Biochemist: The target is a DUF4142 domain-containing protein from Bacteroidales, possibly just one domain of it: MKKFLFLTVALFTMSVSFSFAQTKAEIQASVDRNAKLQKLCAKQPKETGVSDVDAYVSGVYKAAIASLKSSELLHNLYYRQIGETKDGVTDANSNQPTVEELVALGETLTEEAASIAKAGKGAEAAIKSSKENKNPLKAVKIATAIGFTTDVYPILVEESSARISIIKKMIETAKSAKM

The starting binder is a nanobody, numbered sequentially along its chain: QVQLVESGGGLVQPGGSLRLSCAASGSVNKLSDNGWYRQAPGKQRELVAHISFSGLINYADSVKGRFTISRDNAKNTVYLQMNSLKPEDTAVYYCNENSDFSYYRTTPSDSEDSSWGQGTQVTVSS

A model of the two together, with the target as the first chain:
């Protein structure tokens, strides 16, 4: 009986430790993706005057801004959950996140994943209108605007999927601690 | 280039309150963090309060519970409400806009990613 209890506790402790290490690595990858997104979005291209291009670029940009905010909250909730500070900064709210906070963010991340997928559907129309452009004065603006979406959209897709996996693990952790 | 202009400083008695404002104009970067820093004579500039681009807030331990940072994105203005002021709060207060994408940065930056106001004097004296 004591050997089974000790082995069960040891296996549970090791499993929890591996889960935390895996989630920490995923959070760091998310931080790195969001640092790149933030730099790209600081240089939003100006409107081109081609409506399909401008609608597509605006949709991707708005999705990226929403994603950056949600991912910052994800990182904040993660560090609150594990009780660690980064670079000596003390968050104004250092309490462990509640299950309700984590679930609410999970719902937002799911809605954003759908919005990101929807924003991507504008690419075909934007590319078609860019090929049909006969005005050489707009050509550089269009190339810059499409280049922005080419840089940003793949990162958004990767982040949206990774965040869903991360928040599910954080919710499981919070529910287990509550037990 | 963004231009930052602080206002609301002045002379106040211990226990008093002041509200600082930092108005941003020009090329405002809404993906930047905002902060209030202060520098007393003979000391290094230090963080007072910080608000990230998404609205996450932190404070220096010496002001936590007494000072409140807030931001009105529609007005491009950042505020510092300072209550229960003490003589050790006497300093020049600077607002900052920083596009160095670190939520956790507490050290003042002299890099081109950082913009500073001219400062406003706060004096807490009997």
């Amino acid at each position: 009986m004591k050997k089974f209890l000790f082995l069960t506790v040891a296996l549970f402790t090791m499993s929890v430790s591996f889960s935390f290490a895996q989630t920490k690595a995923e959070i760091q990858a998310s931080v790195d993706r969001n640092a790149k997104l933030q730099k790209l979005c600081a240089k939003q291209p100006k409107e081109t005057g081609v409506s399909d291009v401008d609608a597509y670029v605006s949709g991707v940009y708005k999705a990226a801004i929403a994603s950056l905010k949600s991912s910052e909250l994800l990182h904040n909730l993660y560090y609150r959950q594990i009780g660690e500070t980064k670079d000596g900064v003390t968050d104004a709210n250092s309490n462990q996140p509640t299950v309700e906070e984590l679930v609410a963010l999970g719902e937002t991340l799911t809605e954003e994943a759908a919005s990101i997928a929807k924003a991507g559907k504008g690419a075909e129309a934007a590319i078609k209108s860019s090929k049909e452009n006969k005005n050489p004065l707009k050509a550089v603006k269009i190339a810059t605007a499409i280049g922005f979406t080419t840089d940003v959209y793949p990162i958004l897709v990767e982040e949206s999927s990774a965040r869903i996996s991360i928040i599910k693990k954080m919710i499981e952790t919070a529910k287990s601690a509550k037990m | 280039q963004v231009q930052l202009v602080e206002s609301g400083g002045g002379l106040v008695q211990p226990g008093g309150s002041l509200r600082l404002s930092c108005a941003a104009s020009g090329s405002v970067n809404k993906l930047s963090d905002n902060g209030w820093y202060r520098q007393a004579p003979g000391k290094q500039r230090e963080l007072v309060a910080h608000i990230s681009f998404s609205g996450l807030i932190n404070y220096a331990d010496s002001v936590k519970g007494r000072f409140t940072i807030s931001r009105d994105n529609a007005k491009n203005t950042v505020y510092l409400q300072m209550n229960s002021l003490k003589p050790e709060d006497t300093a020049v207060y600077y607002c900052n806009e920083n596009s160095d994408f670190s939520y956790y940065r507490t050290t003042p930056s002299d890099s081109e990613d950082s913009s500073w106001g001219q400062g406003t004097q706060v004096t807490v004296s009997s």

Where does it sit?

Structural biologist: Against a helical face that includes target residues Q38, I65, L68, K69 and E72, and the target loop from D87 to D91. Every structure and effect I describe is computed by a model rather than measured.

Biochemist: In the binder's CDR3, F101 rests on target A35 and Q38. What does F101D do to complex formation?

Structural biologist: It is predicted to be strongly disfavoured, with no reliable pose. An acid probably suits this spot poorly.

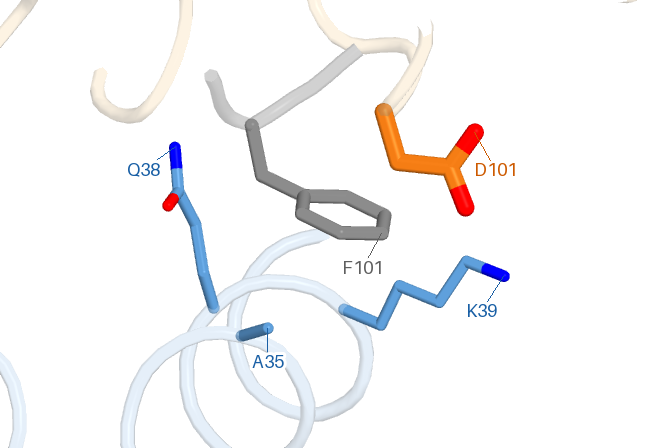
F101D overlaid near target A35, Q38 and K39, with the old side chain gray, the new one orange and the target blue. In every panel, a dashed line is a polar contact in that particular model; the discussion ignores those that don't recur across predictions.

Biochemist: Is F101E worthwhile together with F53L? F53, in CDR2, lies against target L68, K69 and E72.

Structural biologist: Probably not; predicted binding falls sharply and the placement is uncertain. Another acid at 101 or the lost ring at 53 could be responsible.

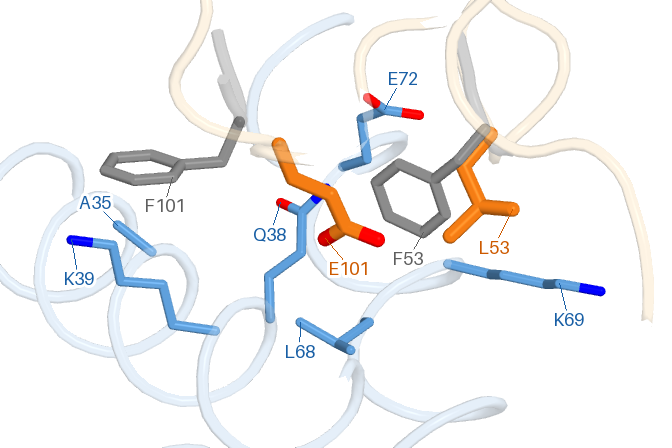
F101E and F53L overlaid near target Q38, L68, K69 and E72.

Biochemist: Y104, in CDR3, contacts target Y79, K86 and V89. Would Y104R bind less well?

Structural biologist: No, better in the model, so it becomes the baseline. R104 meets target D87 and hydrogen-bonds to its backbone, while binder R105 gains a backbone hydrogen bond and a salt bridge with D87. Positive charge likely suits this acidic loop, outweighing lost contacts with target A35, Q38 and D91.

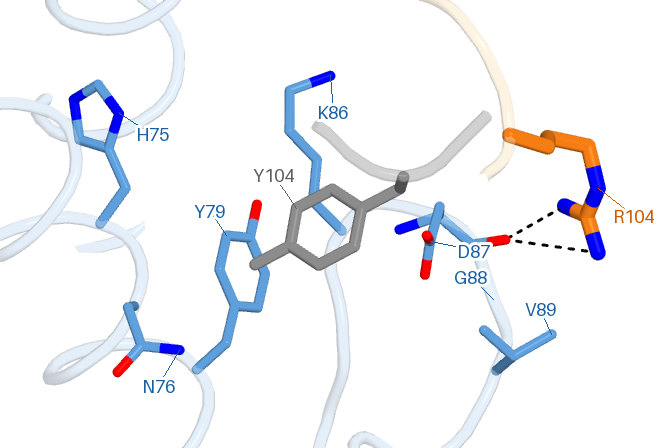
Y104R beside target Y79, K86, D87 and V89.

Biochemist: What is the prediction for L31F with T106N? L31, in CDR1, nestles against target C41, I65 and L68; T106, in CDR3, grazes V89.

Structural biologist: The complex is predicted to be much less favourable. F31 reaches target A42 and Y61 but leaves L68, N106 hydrogen-bonds to D87's backbone, and binder F53 loses K69. The ring may be too bulky, though either replacement could be responsible.

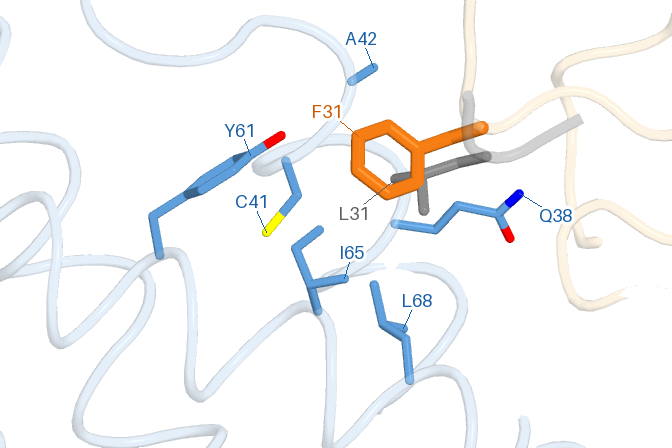
L31F among target C41, A42, Y61, I65 and L68.

Biochemist: And L31Y in that hydrophobic patch, plus S99E, at a CDR3 position without steady target contact? Any gain?

Structural biologist: No, a large loss is expected, and no dependable pose emerges. That fits a size limit at 31, but the added acid clouds the interpretation.

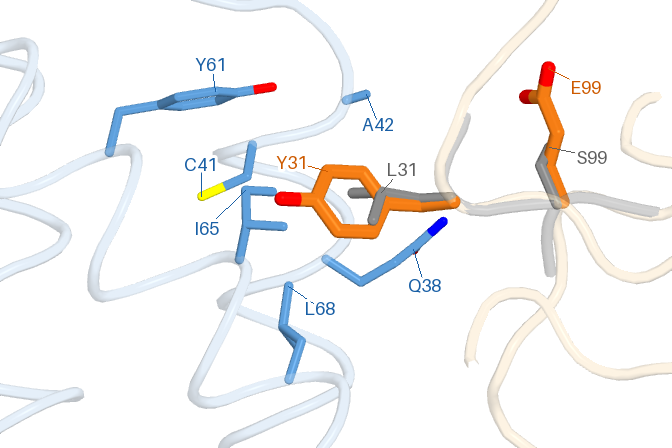
L31Y and S99E overlaid, with target C41, I65 and L68.

Biochemist: In CDR2, L56 touches target E72, L73 and N76, and N58 touches D91. Would L56R with N58Q weaken binding?

Structural biologist: Yes, greatly, by prediction, and the model cannot place the binder convincingly. Perhaps arginine fits the surface around L73 less well than leucine, but N58Q may contribute.

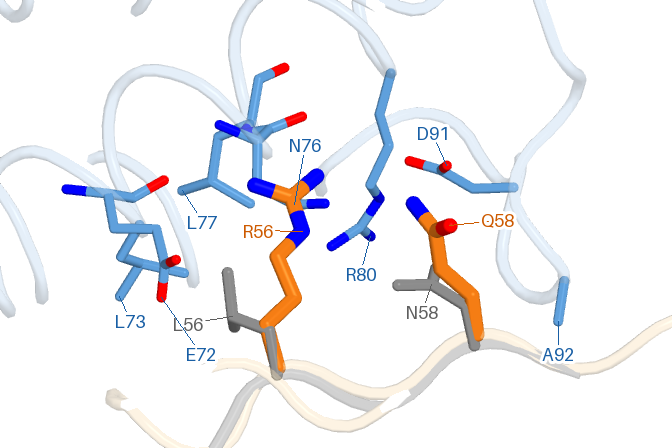
L56R and N58Q overlaid near target E72, L73, N76 and D91.

Biochemist: Y103, in CDR3, now only brushes target D87. How does Y103G affect the complex?

Structural biologist: Formation is predicted to be favoured, and this is the new baseline. G103 still only brushes D87, but binder R105 moves its salt bridge from D87 to E72, and L31 and F101 recover their interactions with Q38 and A35. Glycine may let CDR3 settle differently.

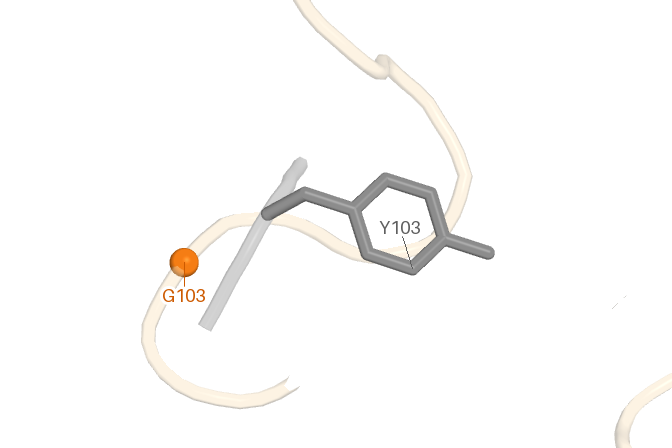
Y103G, with the earlier binder overlaid on the new pose.

Biochemist: Is K30P with F101R worth having? K30, in CDR1, has no steady partner; F101 lies on target A35 and Q38.

Structural biologist: Probably, yes. A gain in binding is predicted, and both join the baseline. P30 meets target I65, while R101 just skims Q38. Binder S54 and L56 gain contact with L73, and R105 with D87. Proline may extend the hydrophobic patch, though the credit cannot be divided. A ring at 101 appears dispensable.

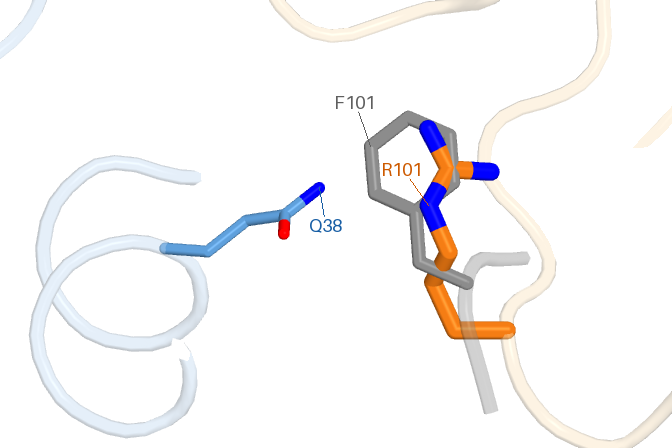
F101R near target Q38, with the earlier binder overlaid.

Biochemist: D33, in CDR1, makes no lasting target contact. Would D33S bind less well than the baseline?

Structural biologist: Yes, far less well in the model. S33 has no partner either, but the pose shifts. Binder Y59 meets target A92, and R105 leaves E72 and its packing on D87 for a salt bridge with D91. D33 may help organise the binder's loops.

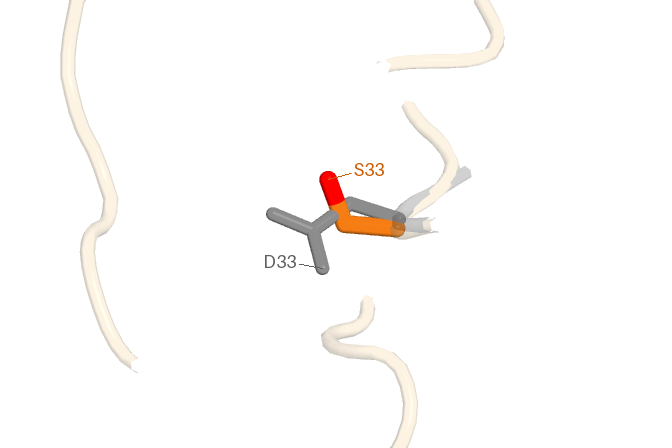
D33S, with no target residue close enough to draw.

Biochemist: R105, in CDR3, pairs with target E72, makes a backbone hydrogen bond to D87, and leans on D87 and V89. What follows from R105Y?

Structural biologist: The predicted complex is strongly disfavoured. Y105 keeps only V89, the binder shifts, and its S54 loses L73. Neutral tyrosine cannot form the salt bridge, which probably helps anchor the pose.

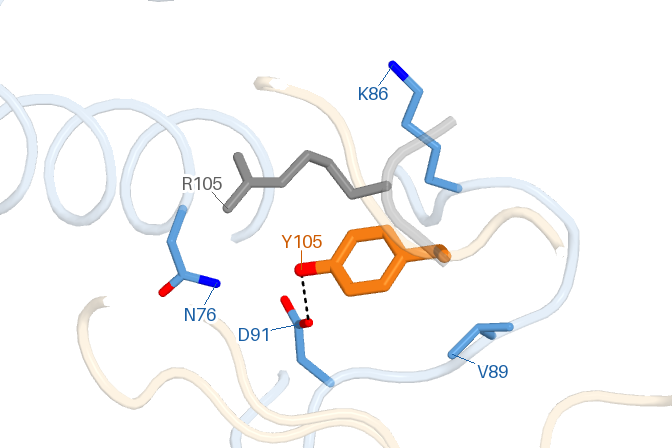
R105Y near target N76, V89 and D91, with the earlier binder overlaid.

Biochemist: T107, also in CDR3, has no steady target contact. Is T107I useful?

Structural biologist: Probably not; expected binding drops steeply. I107 stays clear of the target too. Binder R101 and R104 gain packing on Q38 and V89, but R105 loses its E72 bridge and D87 packing, suggesting a change in loop shape.

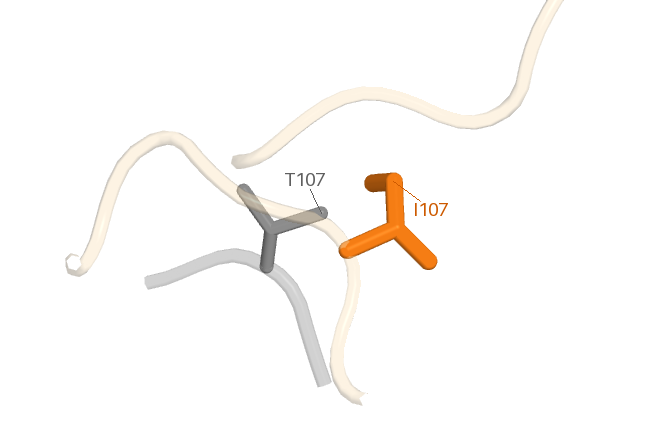
T107I, with no target residue close enough to draw.

Biochemist: I57, in CDR2, grazes target D91, and D100, in CDR3, has no stable partner. Would I57L with D100N lower affinity?

Structural biologist: Yes, predicted affinity is much lower. L57 forms a backbone hydrogen bond with target A92, and N100 stays unengaged. Binder R101 meets Q38 and takes over E72, while R105 bridges to D87 instead. This rearrangement may be a poorer fit.

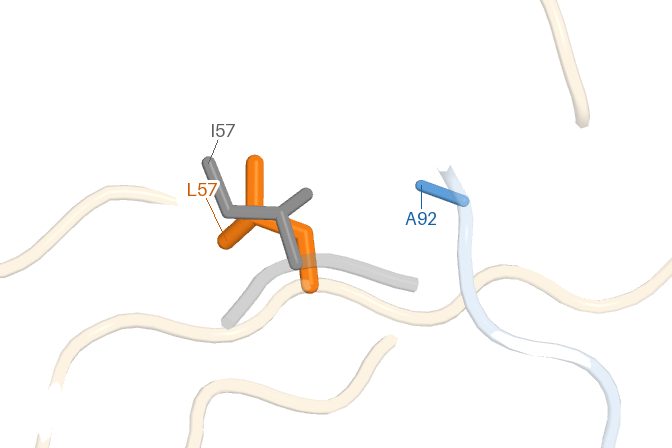
I57L beside target A92.

Biochemist: What about complex formation with D100N alone, at that noncontacting position?

Structural biologist: It is predicted to be heavily disfavoured, so this replacement suffices for a large loss. N100 gains no partner, and R105's bridge to target E72 disappears. The aspartate's charge may hold the arginine-rich CDR3 in shape.

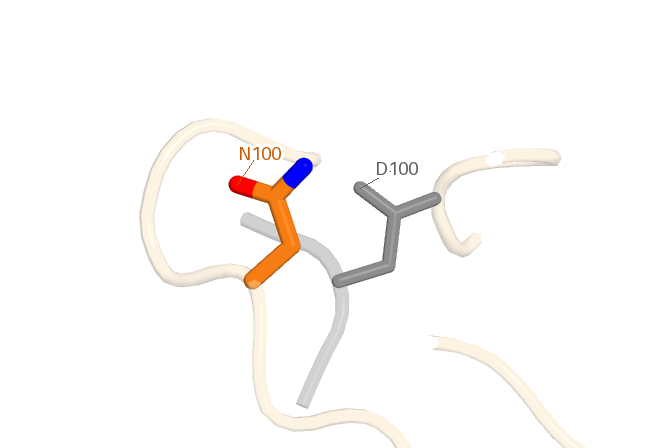
D100N, with no target residue close enough to draw.

Biochemist: R104 rests on target D87, and R105 spans E72, D87 and V89. Is R104I with R105Y worthwhile?

Structural biologist: Probably not; the model expects much weaker binding. The pose moves, with I104 skimming E72, Y105 skimming V89 and D91, and binder S54 leaving L73. Losing two positive charges beside target acids is a plausible cause, though R105Y alone is already costly.

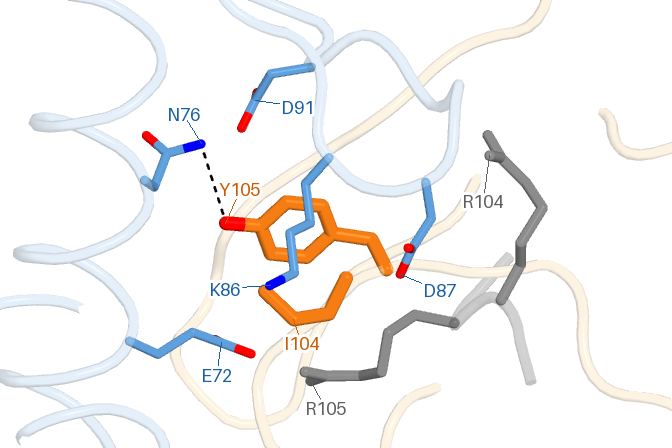
R104I and R105Y near target E72, D87 and D91, with the earlier binder overlaid.

Biochemist: Neither D100 nor T107 steadily touches the target. Would D100N with T107I bind less well?

Structural biologist: Yes, the predicted loss is large. Neither new residue finds a partner, and R105's bridge to target E72 goes, as with each alone, again suggesting an indirect effect.

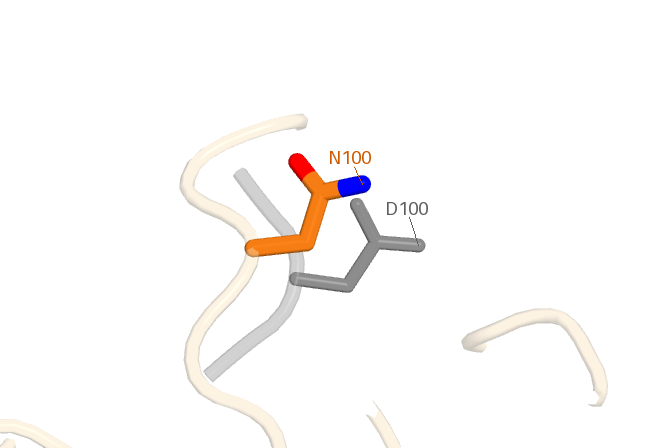
D100N in the double variant, with no target residue close enough to draw.

Biochemist: G103 now lacks steady target contact. What does G103Y do to the complex?

Structural biologist: It is strongly disfavoured in the prediction. Y103 stays off the target. Binder I57, N58 and R101 gain contacts with A92, V89 and Q38, yet R105 loses E72. Glycine probably permits the loop shape behind that bridge.

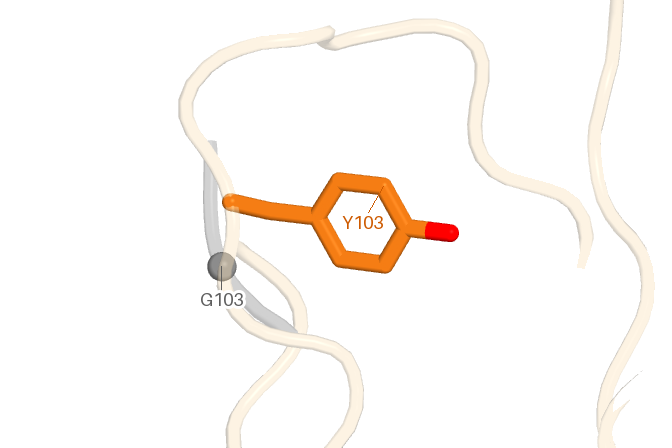
G103Y, with no target residue close enough to draw.

Biochemist: Is there a benefit in D100N with R104I? D100 is unengaged, and R104 lies on target D87.

Structural biologist: Probably not; computed binding falls a long way. Neither new residue holds a target contact, and R105 loses its packing on D87, although binder R101 gains a bridge to E72. D100N alone could account for the decline.

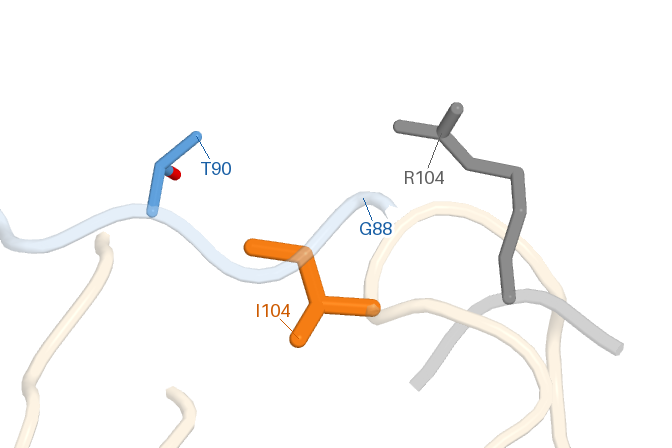
R104I near target G88 and T90.

Biochemist: F53 covers target L68, K69 and E72. Its CDR2 neighbour S54 touches K69 and L73 and hydrogen-bonds twice to E72. Would F53N with S54H bind less well?

Structural biologist: Yes, far less well by prediction, with no trustworthy pose. Asparagine gives up the ring's packing and histidine may crowd E72; either could matter.

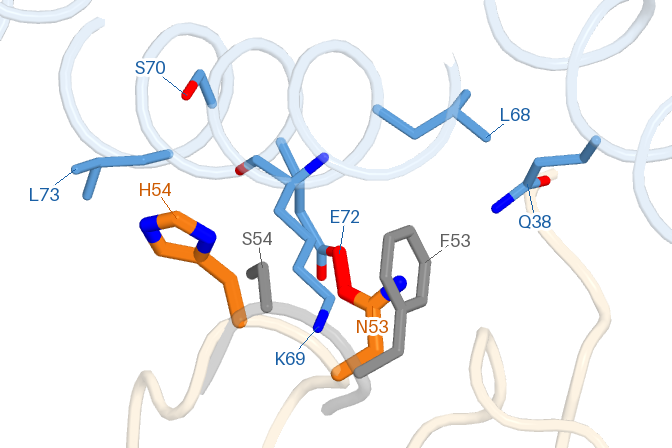
F53N and S54H near target L68, K69, E72 and L73.

Biochemist: Which design is best overall?

Structural biologist: The one carrying K30P, F101R, Y103G and Y104R, predicted to bind far better than the start, with a confidently modelled interface: QVQLVESGGGLVQPGGSLRLSCAASGSVNPLSDNGWYRQAPGKQRELVAHISFSGLINYADSVKGRFTISRDNAKNTVYLQMNSLKPEDTAVYYCNENSDRSGRRTTPSDSEDSSWGQGTQVTVSS

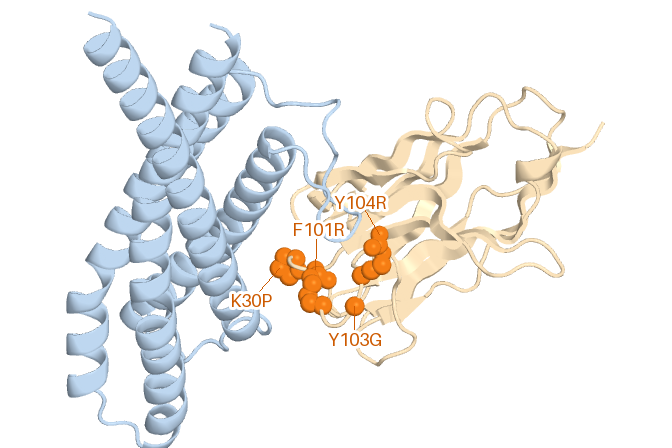
The final complex, with the target pale blue, the binder pale orange and the changed side chains as orange spheres.

Biochemist: So what does this target want from a binder?

Structural biologist: The predictions favour compact hydrophobic residues, P30 and L31, against the target's I65 patch, with F53 over L68 and K69, and L56 by L73. Target E72 is central, taking hydrogen bonds from the binder's small S52 and S54 and a salt bridge from R105. Binder R104, R105 and N58 hold the target's D87 to V89 loop.

They also favour keeping D33, D100, G103 and T107, which probably shape the binder's loops without steadily touching the target. Avoid an acid at 101 and loss of the arginine at 105. Larger residues at 31, 54 or 56 and loss of the ring at 53 also look unfavourable, though that evidence comes only from paired replacements.